Antibody substitutions against an Escherichia coli AraC family transcriptional regulator

This largely helical site mixes lysines and carboxylates with exposed leucine, valine and tyrosine side chains. The chemical problem is to cover the nonpolar patches while giving the neighbouring charges partners that compensate for lost water. All structures and changes in binding described here are computational predictions, with no laboratory measurement behind them.

Target sequence: MFMSDSCLRKQLSKENLTFKKIMLDIKMKHASLFLRTTDKNIDEISCLVGFNSTSYFIKVFKEYYNTTPKKYNGIYSITQSTLP

Starting antibody Fv: VH: EVQLEQSGAELMKPGASVKISCKATGYILRSYFMEWIKQRPGHSLEWIGEIDPRFGDTYYNEKVKGKVTFTADASSNTAYMQLSSLTSEDSAVYYCARSGYYDDYWGQGTTLTVSS VL: DIELTQSPATLSVTPGDSVSLSCRASQSSDLASHWYQQKSHESPRLLIKYLFMLMSGIPSRFSGSGSGTDFTLSINSVETEDFGVYFCQQSDHNTWTFGGGTKLDIK

Backbone model:
């Protein structure tokens, strides 16, 4: 059974997209955990969750959580009491 | 549905100031950063800066420092960009935008024309 | 600040052709390029975020790829609705940078 070259490339591309999305979710979950449960600085956290650049980590975190890593615990405390 | 509705076109003279509004519907303005983008005719998109409306923190592109001020009004769910000391180089379409990891929303644009 | 260089400035094709639009960043990014489409008199529309993530409602003929500082938007079998200007965009730190754009033109 042969998949065409085009079909095989599409299948691998779909799986890669799913994998990267899952990895982002895991990275962001771990970043949140480090921020809530440790006193690690943001440079350490970005490295531990697998970002090559702290600046880019901050941007991705901000888009994912709608706040910056620096502000996160302040927002987290307010959010727990008032929800979204 | 999320919508960003911007104020209408402006015709201004050099040296004046103008305030462009961006009204958010379908979400609470203060829960998200707001981006502002400039596009002069025949030119690329230029990021002006952003505001965190929850805390009022603002970040401006170095190129527009001193030209632009962002504000937000929670009661009207509206963000504002004020441009001062207008010149012909400020003639452009200005956009507000909200970008999240999985979504991206843009206003319809506000055309600013600065002429004598 | 990141600088983004797009090439070519204009790309003329016929409907049904497959094309690739190029973007080069001054700085490496591991989740990097986003791609916008802008048609005449319209707001920019986000097509692809973080290199490969196709936004909801964007046709599957659009795809993103790249590595290091070189990024590509590919359109398989261009349709007439695809003509317009395409911008690459990156965010690093708290700033946004757009490329100069590539105009996708008929013929």
């Amino acid at each position: 059974m042969f998949m065409s070259d085009s079909c095989l490339r599409k299948q691998l591309s779909k799986e890669n997209l799913t994998f990267k999305k899952i990895m982002l979710d895991i990275k962001m979950k771990h970043a949140s955990l480090f921020l809530r449960t440790t006193d690690k600085n943001i440079d350490e956290i970005s490295c531990l969750v697998g970002f090559n650049s702290t600046s880019y980590f901050i941007k991705v975190f901000k888009e994912y959580y709608n706040t910056t890593p620096k502000k996160y615990n302040g927002i987290y405390s307010i959010t727990q009491s008032t929800l979204p | 549905e999320v919508q960003l509705e911007q104020s209408g076109a402006e015709l201004m003279k050099p040296g004046a100031s103008v305030k462009i509004s961006c009204k958010a519907t379908g979400y609470i303005l203060r829960s998200y950063f707001m981006e502002w983008i400039k596009q002069r005719p025949g030119h690329s998109l230029e990021w002006i800066g952003e505001i965190d409306p929850r805390f009022g923190d603002t970040y401006y592109n170095e190129k527009v420092k001193g030209k632009v001020t962002f504000t937000a009004d929670a009661s009207s769910n509206t963000a504002y960009m004020q441009l001062s000391s207008l010149t012909s180089e400020d003639s452009a379409v200005y956009y507000c935008a909200r970008s999240g990891y999985y979504d991206d929303y843009w206003g319809q644009g506000t055309t600013l024309t600065v002429s004598s | 600040d990141i600088e983004l260089t797009q090439s070519p400035a204009t790309l003329s094709v016929t409907p049904g052709d497959s094309v690739s639009l190029s973007c080069r960043a001054s700085q490496s990014s591991d989740l990097a390029s986003h791609w916008y489409q802008q048609k005449s008199h319209e707001s920019p529309r986000l097509l692809i975020k973080y290199l490969f993530m196709l936004m909801s409602g964007i046709p599957s003929r659009f795809s993103g790829s790249g590595s290091g500082t070189d990024f590509t938007l590919s359109i398989n079998s261009v349709e007439t609705e695809d003509f317009g200007v395409y911008f690459c965009q990156q965010s690093d730190h708290n700033t946004w940078t757009f490329g100069g754009g590539t105009k996708l033109d008929i013929k």

Numbering runs sequentially along each chain, following no antibody scheme. Antibody residues are marked heavy-chain or light-chain, and all others belong to the target. Each design is built on and compared with the reference, the best design so far, which is initially the starting Fv.

Light-chain S29T leaves predicted binding about the same, so the reference stands. The serine, in CDR-L1, only grazes Tyr56, which suggests that little depends on it. The threonine design has no reliable pose to show where the added methyl goes.

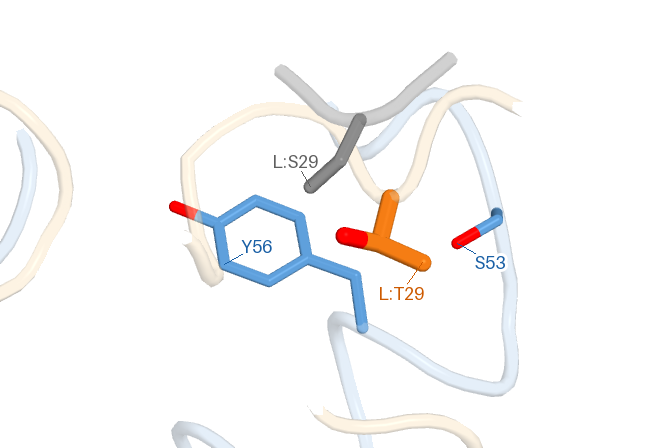
Light-chain S29T near Ser53 and Tyr56, with the old side chain gray, the new one orange and target residues blue. The close-ups each come from a single predicted structure, whose polar contacts are dashed; the text goes by what most predictions agree on, which may be fewer bonds.

Light-chain L31E/W96Y is predicted to improve binding and becomes the reference. In CDR-L1, the glutamate keeps the leucine's backbone hydrogen bond to Tyr56 but loses its packing. In CDR-L3, the tryptophan scarcely reaches Lys59, whereas the tyrosine packs against it and forms a hydrogen bond. A hydroxyl suits a lysine's ammonium group and may explain the gain, though neither substitution is tested alone.

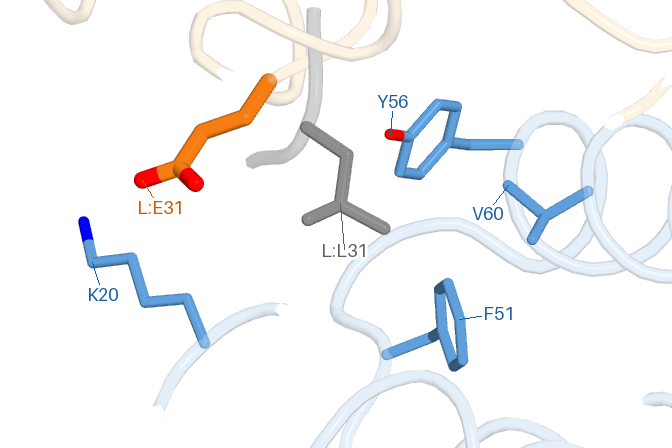
Light-chain L31E with Lys20, Phe51, Tyr56 and Val60.

Heavy-chain R54Y with light-chain F52I is expected to reduce affinity and is dropped. The CDR-H2 arginine lies against Ile75, and the CDR-L2 phenylalanine covers Leu17 and Lys20. A shorter, branched isoleucine might not span both, but the new pose is too uncertain to implicate either substitution.

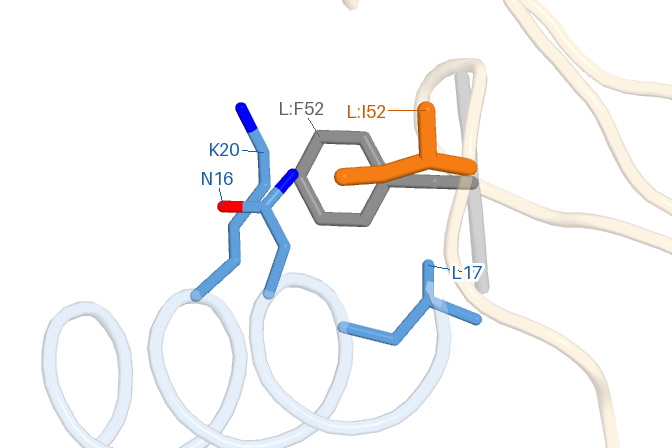
Light-chain F52I with Asn16, Leu17 and Lys20.

With heavy-chain Y32R and light-chain S91N, predicted binding is weaker, and the reference stays. The CDR-H1 tyrosine packs on Asn66 and the CDR-L3 serine on Lys59. Arginine adds positive charge near a lysine-rich surface and asparagine needs more room, but no dependable pose supports either explanation.

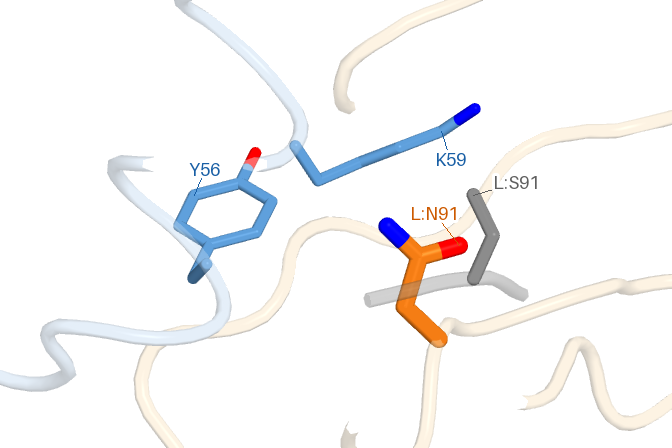
Light-chain S91N with Tyr56 and Lys59.

Heavy-chain F33L/Y101K is predicted to bind far worse and is set aside. The phenylalanine rests on Lys62 and Thr67. The CDR-H3 tyrosine packs against Leu24, Glu63 and Tyr64, with a hydrogen bond between its backbone and that of Glu63. The new contacts are uncertain, but a flexible, charged lysine seems a poor replacement for a ring on this partly nonpolar patch.

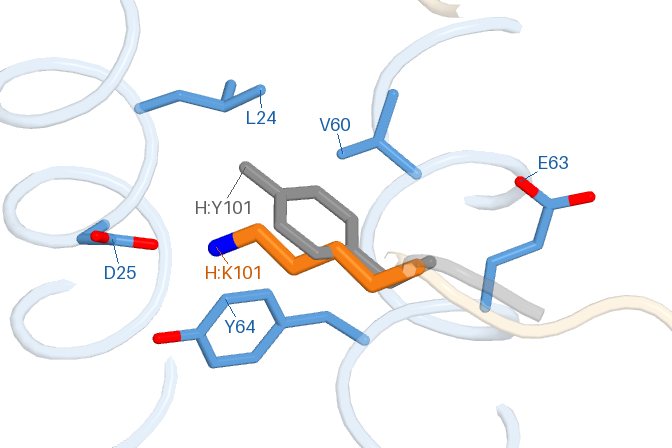
Heavy-chain Y101K laid onto the earlier design's pose, with Leu24, Asp25, Val60, Glu63 and Tyr64.

Heavy-chain G100T with light-chain D92L is expected to enhance affinity, and both are carried forward. The CDR-H3 threonine, like the glycine, hardly touches the target, though it may stiffen the loop. The CDR-L3 leucine gives up the aspartate's hydrogen bond to Ser55 but extends its packing to Tyr56, a suitable partner for a nonpolar side chain. Light-chain Asp30 also gains a hydrogen bond to Ser53, while light-chain His93 loses its Ile58 contact. The credit cannot be divided.

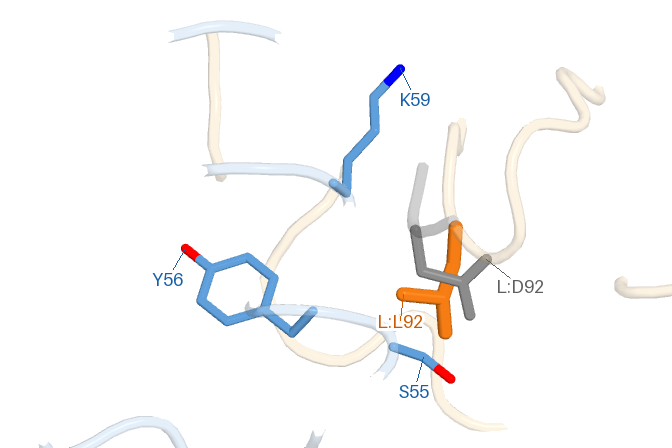
Light-chain D92L with Ser55, Tyr56 and Lys59.

Heavy-chain Y32G with light-chain D30S is predicted to impair binding severely, so neither is kept. Glycine removes the ring that lies on Asn66, and serine shortens a side chain that bonds to Ser53 and packs on Tyr56. Either loss could matter, and no trustworthy pose emerges.

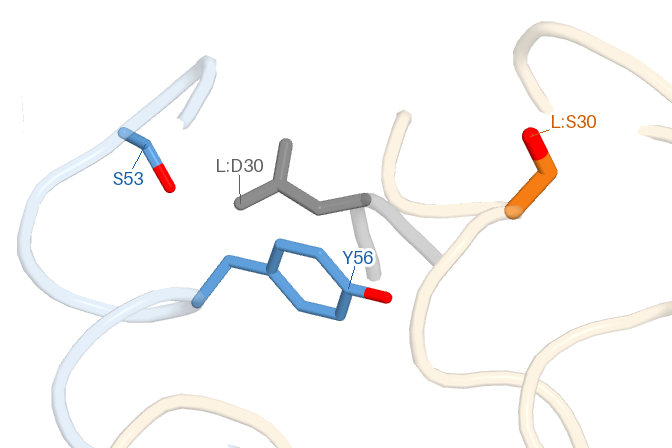
Light-chain D30S laid onto the earlier design's pose, with Ser53 and Tyr56.

The design with heavy-chain S31D and light-chain L92R is predicted to bind more weakly and is not retained. Heavy-chain position 31 only brushes Asn66, before and after. The arginine loses the leucine's packing on Tyr56 and scarcely meets Ser55, and neighbouring CDR-L3 contacts with Ser55 and Lys59 disappear. Lost packing is the likelier cause.

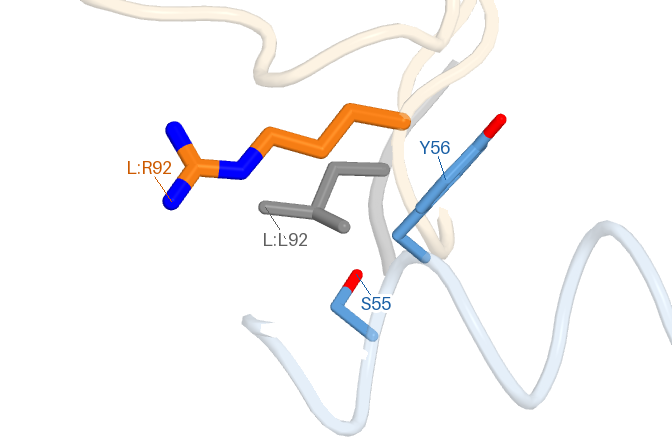
Light-chain L92R with Ser55 and Tyr56.

Predicted binding is much weaker for heavy-chain E50Q/Y102Q, leaving the reference in place. One glutamine neutralizes the glutamate that forms a salt bridge with Lys62, and the other replaces a ring packed on Lys21. Both changes are plausibly costly, but the new contacts cannot be established.

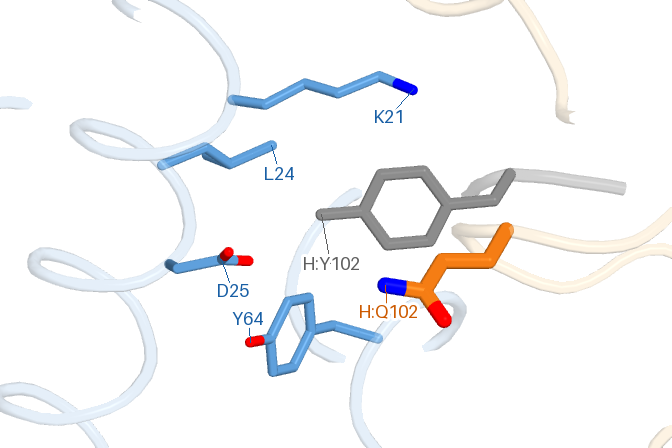
Heavy-chain Y102Q with Lys21, Leu24, Asp25 and Tyr64.

Heavy-chain F33I with light-chain Y50H has little predicted effect on binding and is not adopted. The isoleucine keeps the phenylalanine's contact with Lys62 but loses Asn66. In CDR-L2, the histidine preserves the tyrosine's packing on Tyr56 and hydrogen bond to Glu63, trading contact with Val60 for a hydrogen bond to Tyr56. Gains and losses may cancel.

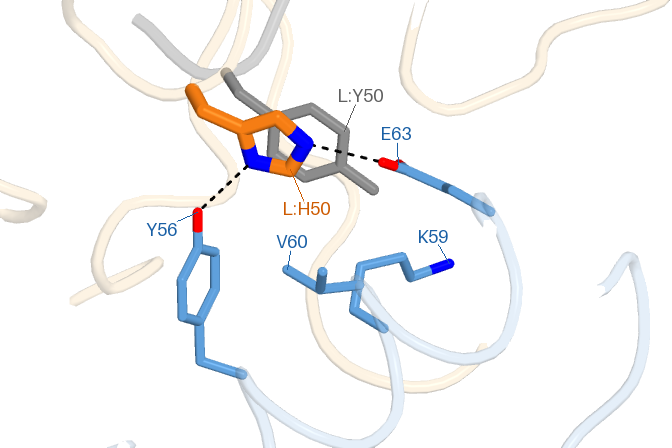
Light-chain Y50H with Tyr56, Lys59, Val60 and Glu63.

Light-chain N94Y is predicted to bind more tightly and becomes the reference. Asparagine and tyrosine both hydrogen-bond to Lys62, so that contact alone does not explain the gain. The larger residue may reposition CDR-L3: light-chain Ser91 switches from packing on Lys59 to hydrogen bonding with it, while light-chain His93 loses its bond to Ser55.

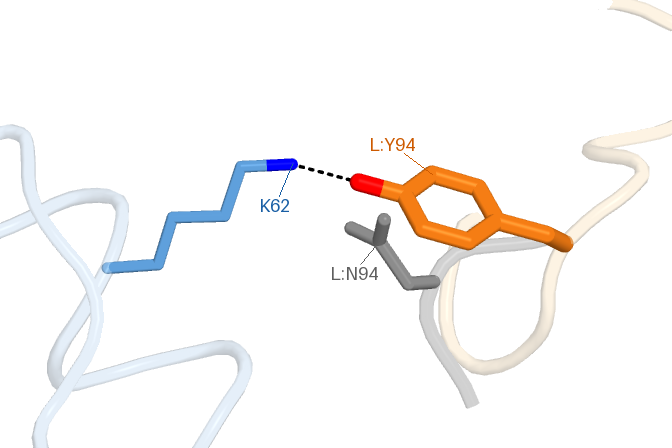
Light-chain N94Y with Lys62.

Heavy-chain Y101I is expected to reduce affinity and is discarded. The isoleucine retains the backbone hydrogen bond to Glu63 and the packing on Leu24 and Glu63, touching Tyr64 in place of Val60. With contacts so similar, the inference is that a broad ring fits this patch better than a branched aliphatic group.

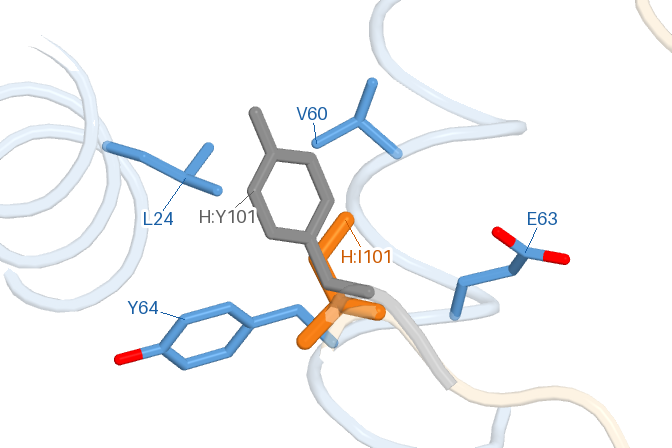
Heavy-chain Y101I with Leu24, Val60, Glu63 and Tyr64.

For light-chain E31D, predicted binding is essentially unchanged, and the glutamate stays. Both acids pack on Tyr56, so this contact appears to tolerate a side chain shorter by a methylene.

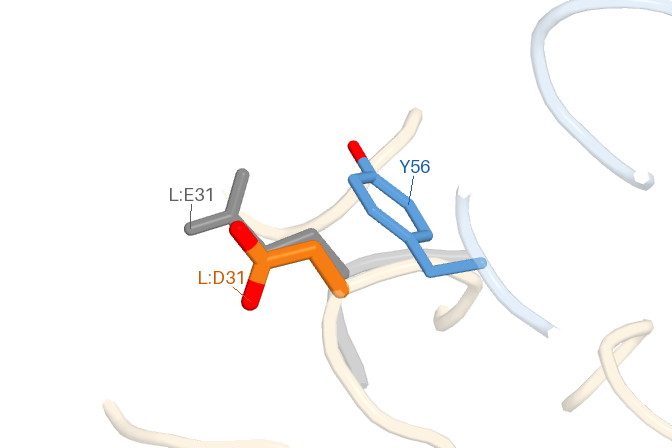
Light-chain E31D with Tyr56.

Heavy-chain S31D/Y102F is predicted to bind better and takes over as the reference. The aspartate again only skims Asn66. The phenylalanine packs on Tyr64, whereas the tyrosine lay on Lys21, and heavy-chain Tyr101 gains packing and a hydrogen bond with Asp25. Removing the hydroxyl may let CDR-H3 settle differently, although the added negative charge could also help near a basic surface.

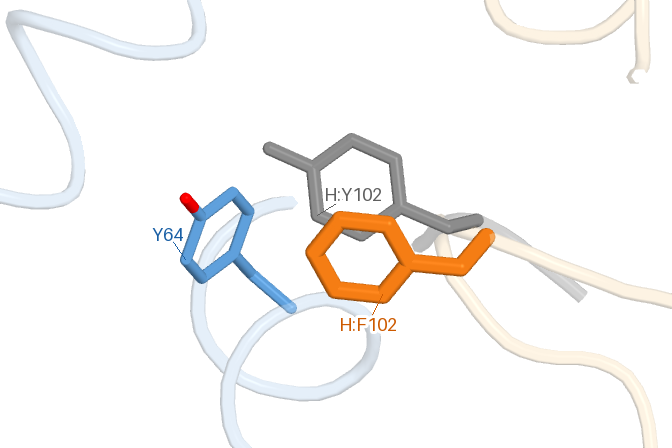
Heavy-chain Y102F with Tyr64, the old binder laid onto the new pose.

Heavy-chain T100I is predicted to impair binding sharply, and the threonine is kept. Both residues make only glancing contact with Glu63 and Asn66, but neighbouring heavy-chain Tyr101 loses its hold on Asp25 and Tyr64. The effect therefore looks indirect, with the bulkier, nonpolar isoleucine perhaps disturbing the loop.

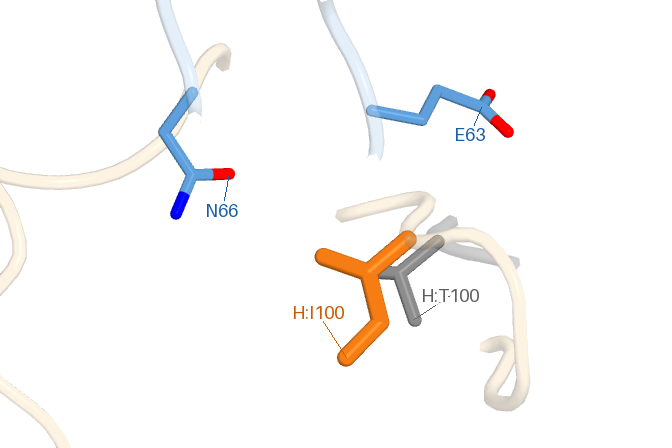
Heavy-chain T100I with Glu63 and Asn66, the old binder laid onto the new pose.

Heavy-chain T100I with light-chain K49E is also predicted to bind far worse and is dropped. The framework lysine forms a salt bridge with Glu63, which a glutamate would be expected to repel. However, the pose is unreliable and T100I alone is predicted to be very costly, so the charge reversal cannot be judged separately.

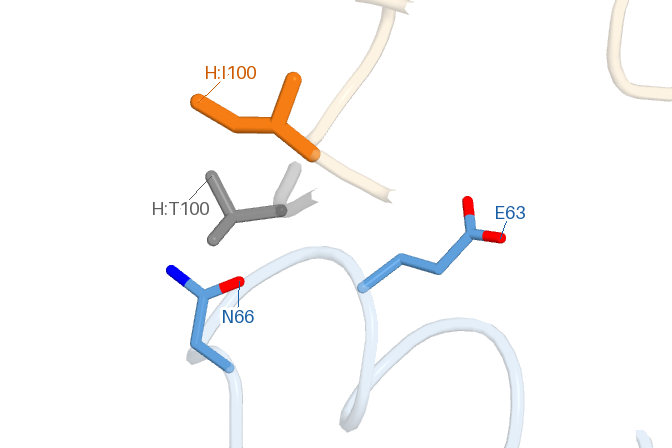
Heavy-chain T100I with Glu63 and Asn66.

The best design carries heavy-chain S31D/G100T/Y102F and light-chain L31E/D92L/N94Y/W96Y. Its predicted binding is much stronger than that of the starting Fv, and its modelled interface is moderately confident.

Final sequence: VH: EVQLEQSGAELMKPGASVKISCKATGYILRDYFMEWIKQRPGHSLEWIGEIDPRFGDTYYNEKVKGKVTFTADASSNTAYMQLSSLTSEDSAVYYCARSTYFDDYWGQGTTLTVSS VL: DIELTQSPATLSVTPGDSVSLSCRASQSSDEASHWYQQKSHESPRLLIKYLFMLMSGIPSRFSGSGSGTDFTLSINSVETEDFGVYFCQQSLHYTYTFGGGTKLDIK

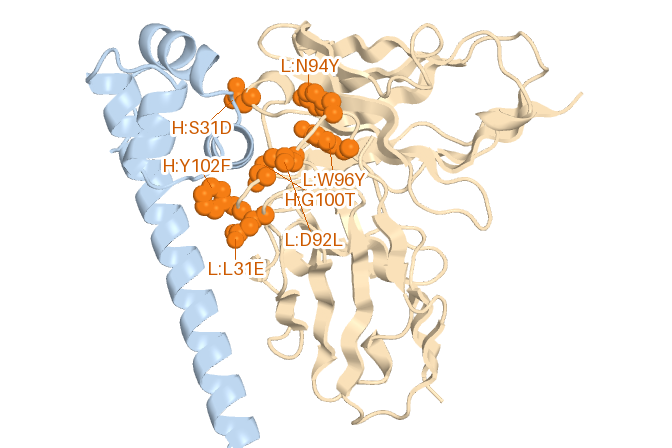
The final complex, with the target pale blue, the binder pale orange and side chains that differ from the start as orange spheres.

Against this target, the predictions favor aromatic CDR-H3 residues over Leu24, Val60 and Tyr64: heavy-chain Tyr101, which also bonds to Asp25, and heavy-chain Phe102, preceded by a modestly sized threonine. They favor tyrosines at light-chain positions 94 and 96 to hydrogen-bond with Lys62 and Lys59, and nonpolar light-chain Leu92 against Tyr56. Light-chain position 31 accepts either acid.

The favored models also retain salt bridges from heavy-chain Glu50 to Lys62, heavy-chain Asp52 and Asp57 to Lys71, and light-chain Lys49 to Glu63, along with the rings of heavy-chain Tyr32 on Asn66 and light-chain Phe52 on Leu17 and Lys20. None of these is tested alone. The predictions argue most directly against isoleucine at heavy-chain positions 100 and 101. From paired substitutions, they also disfavor positive charge at heavy-chain position 101 or light-chain position 92, and the removal of those rings or salt-bridge partners.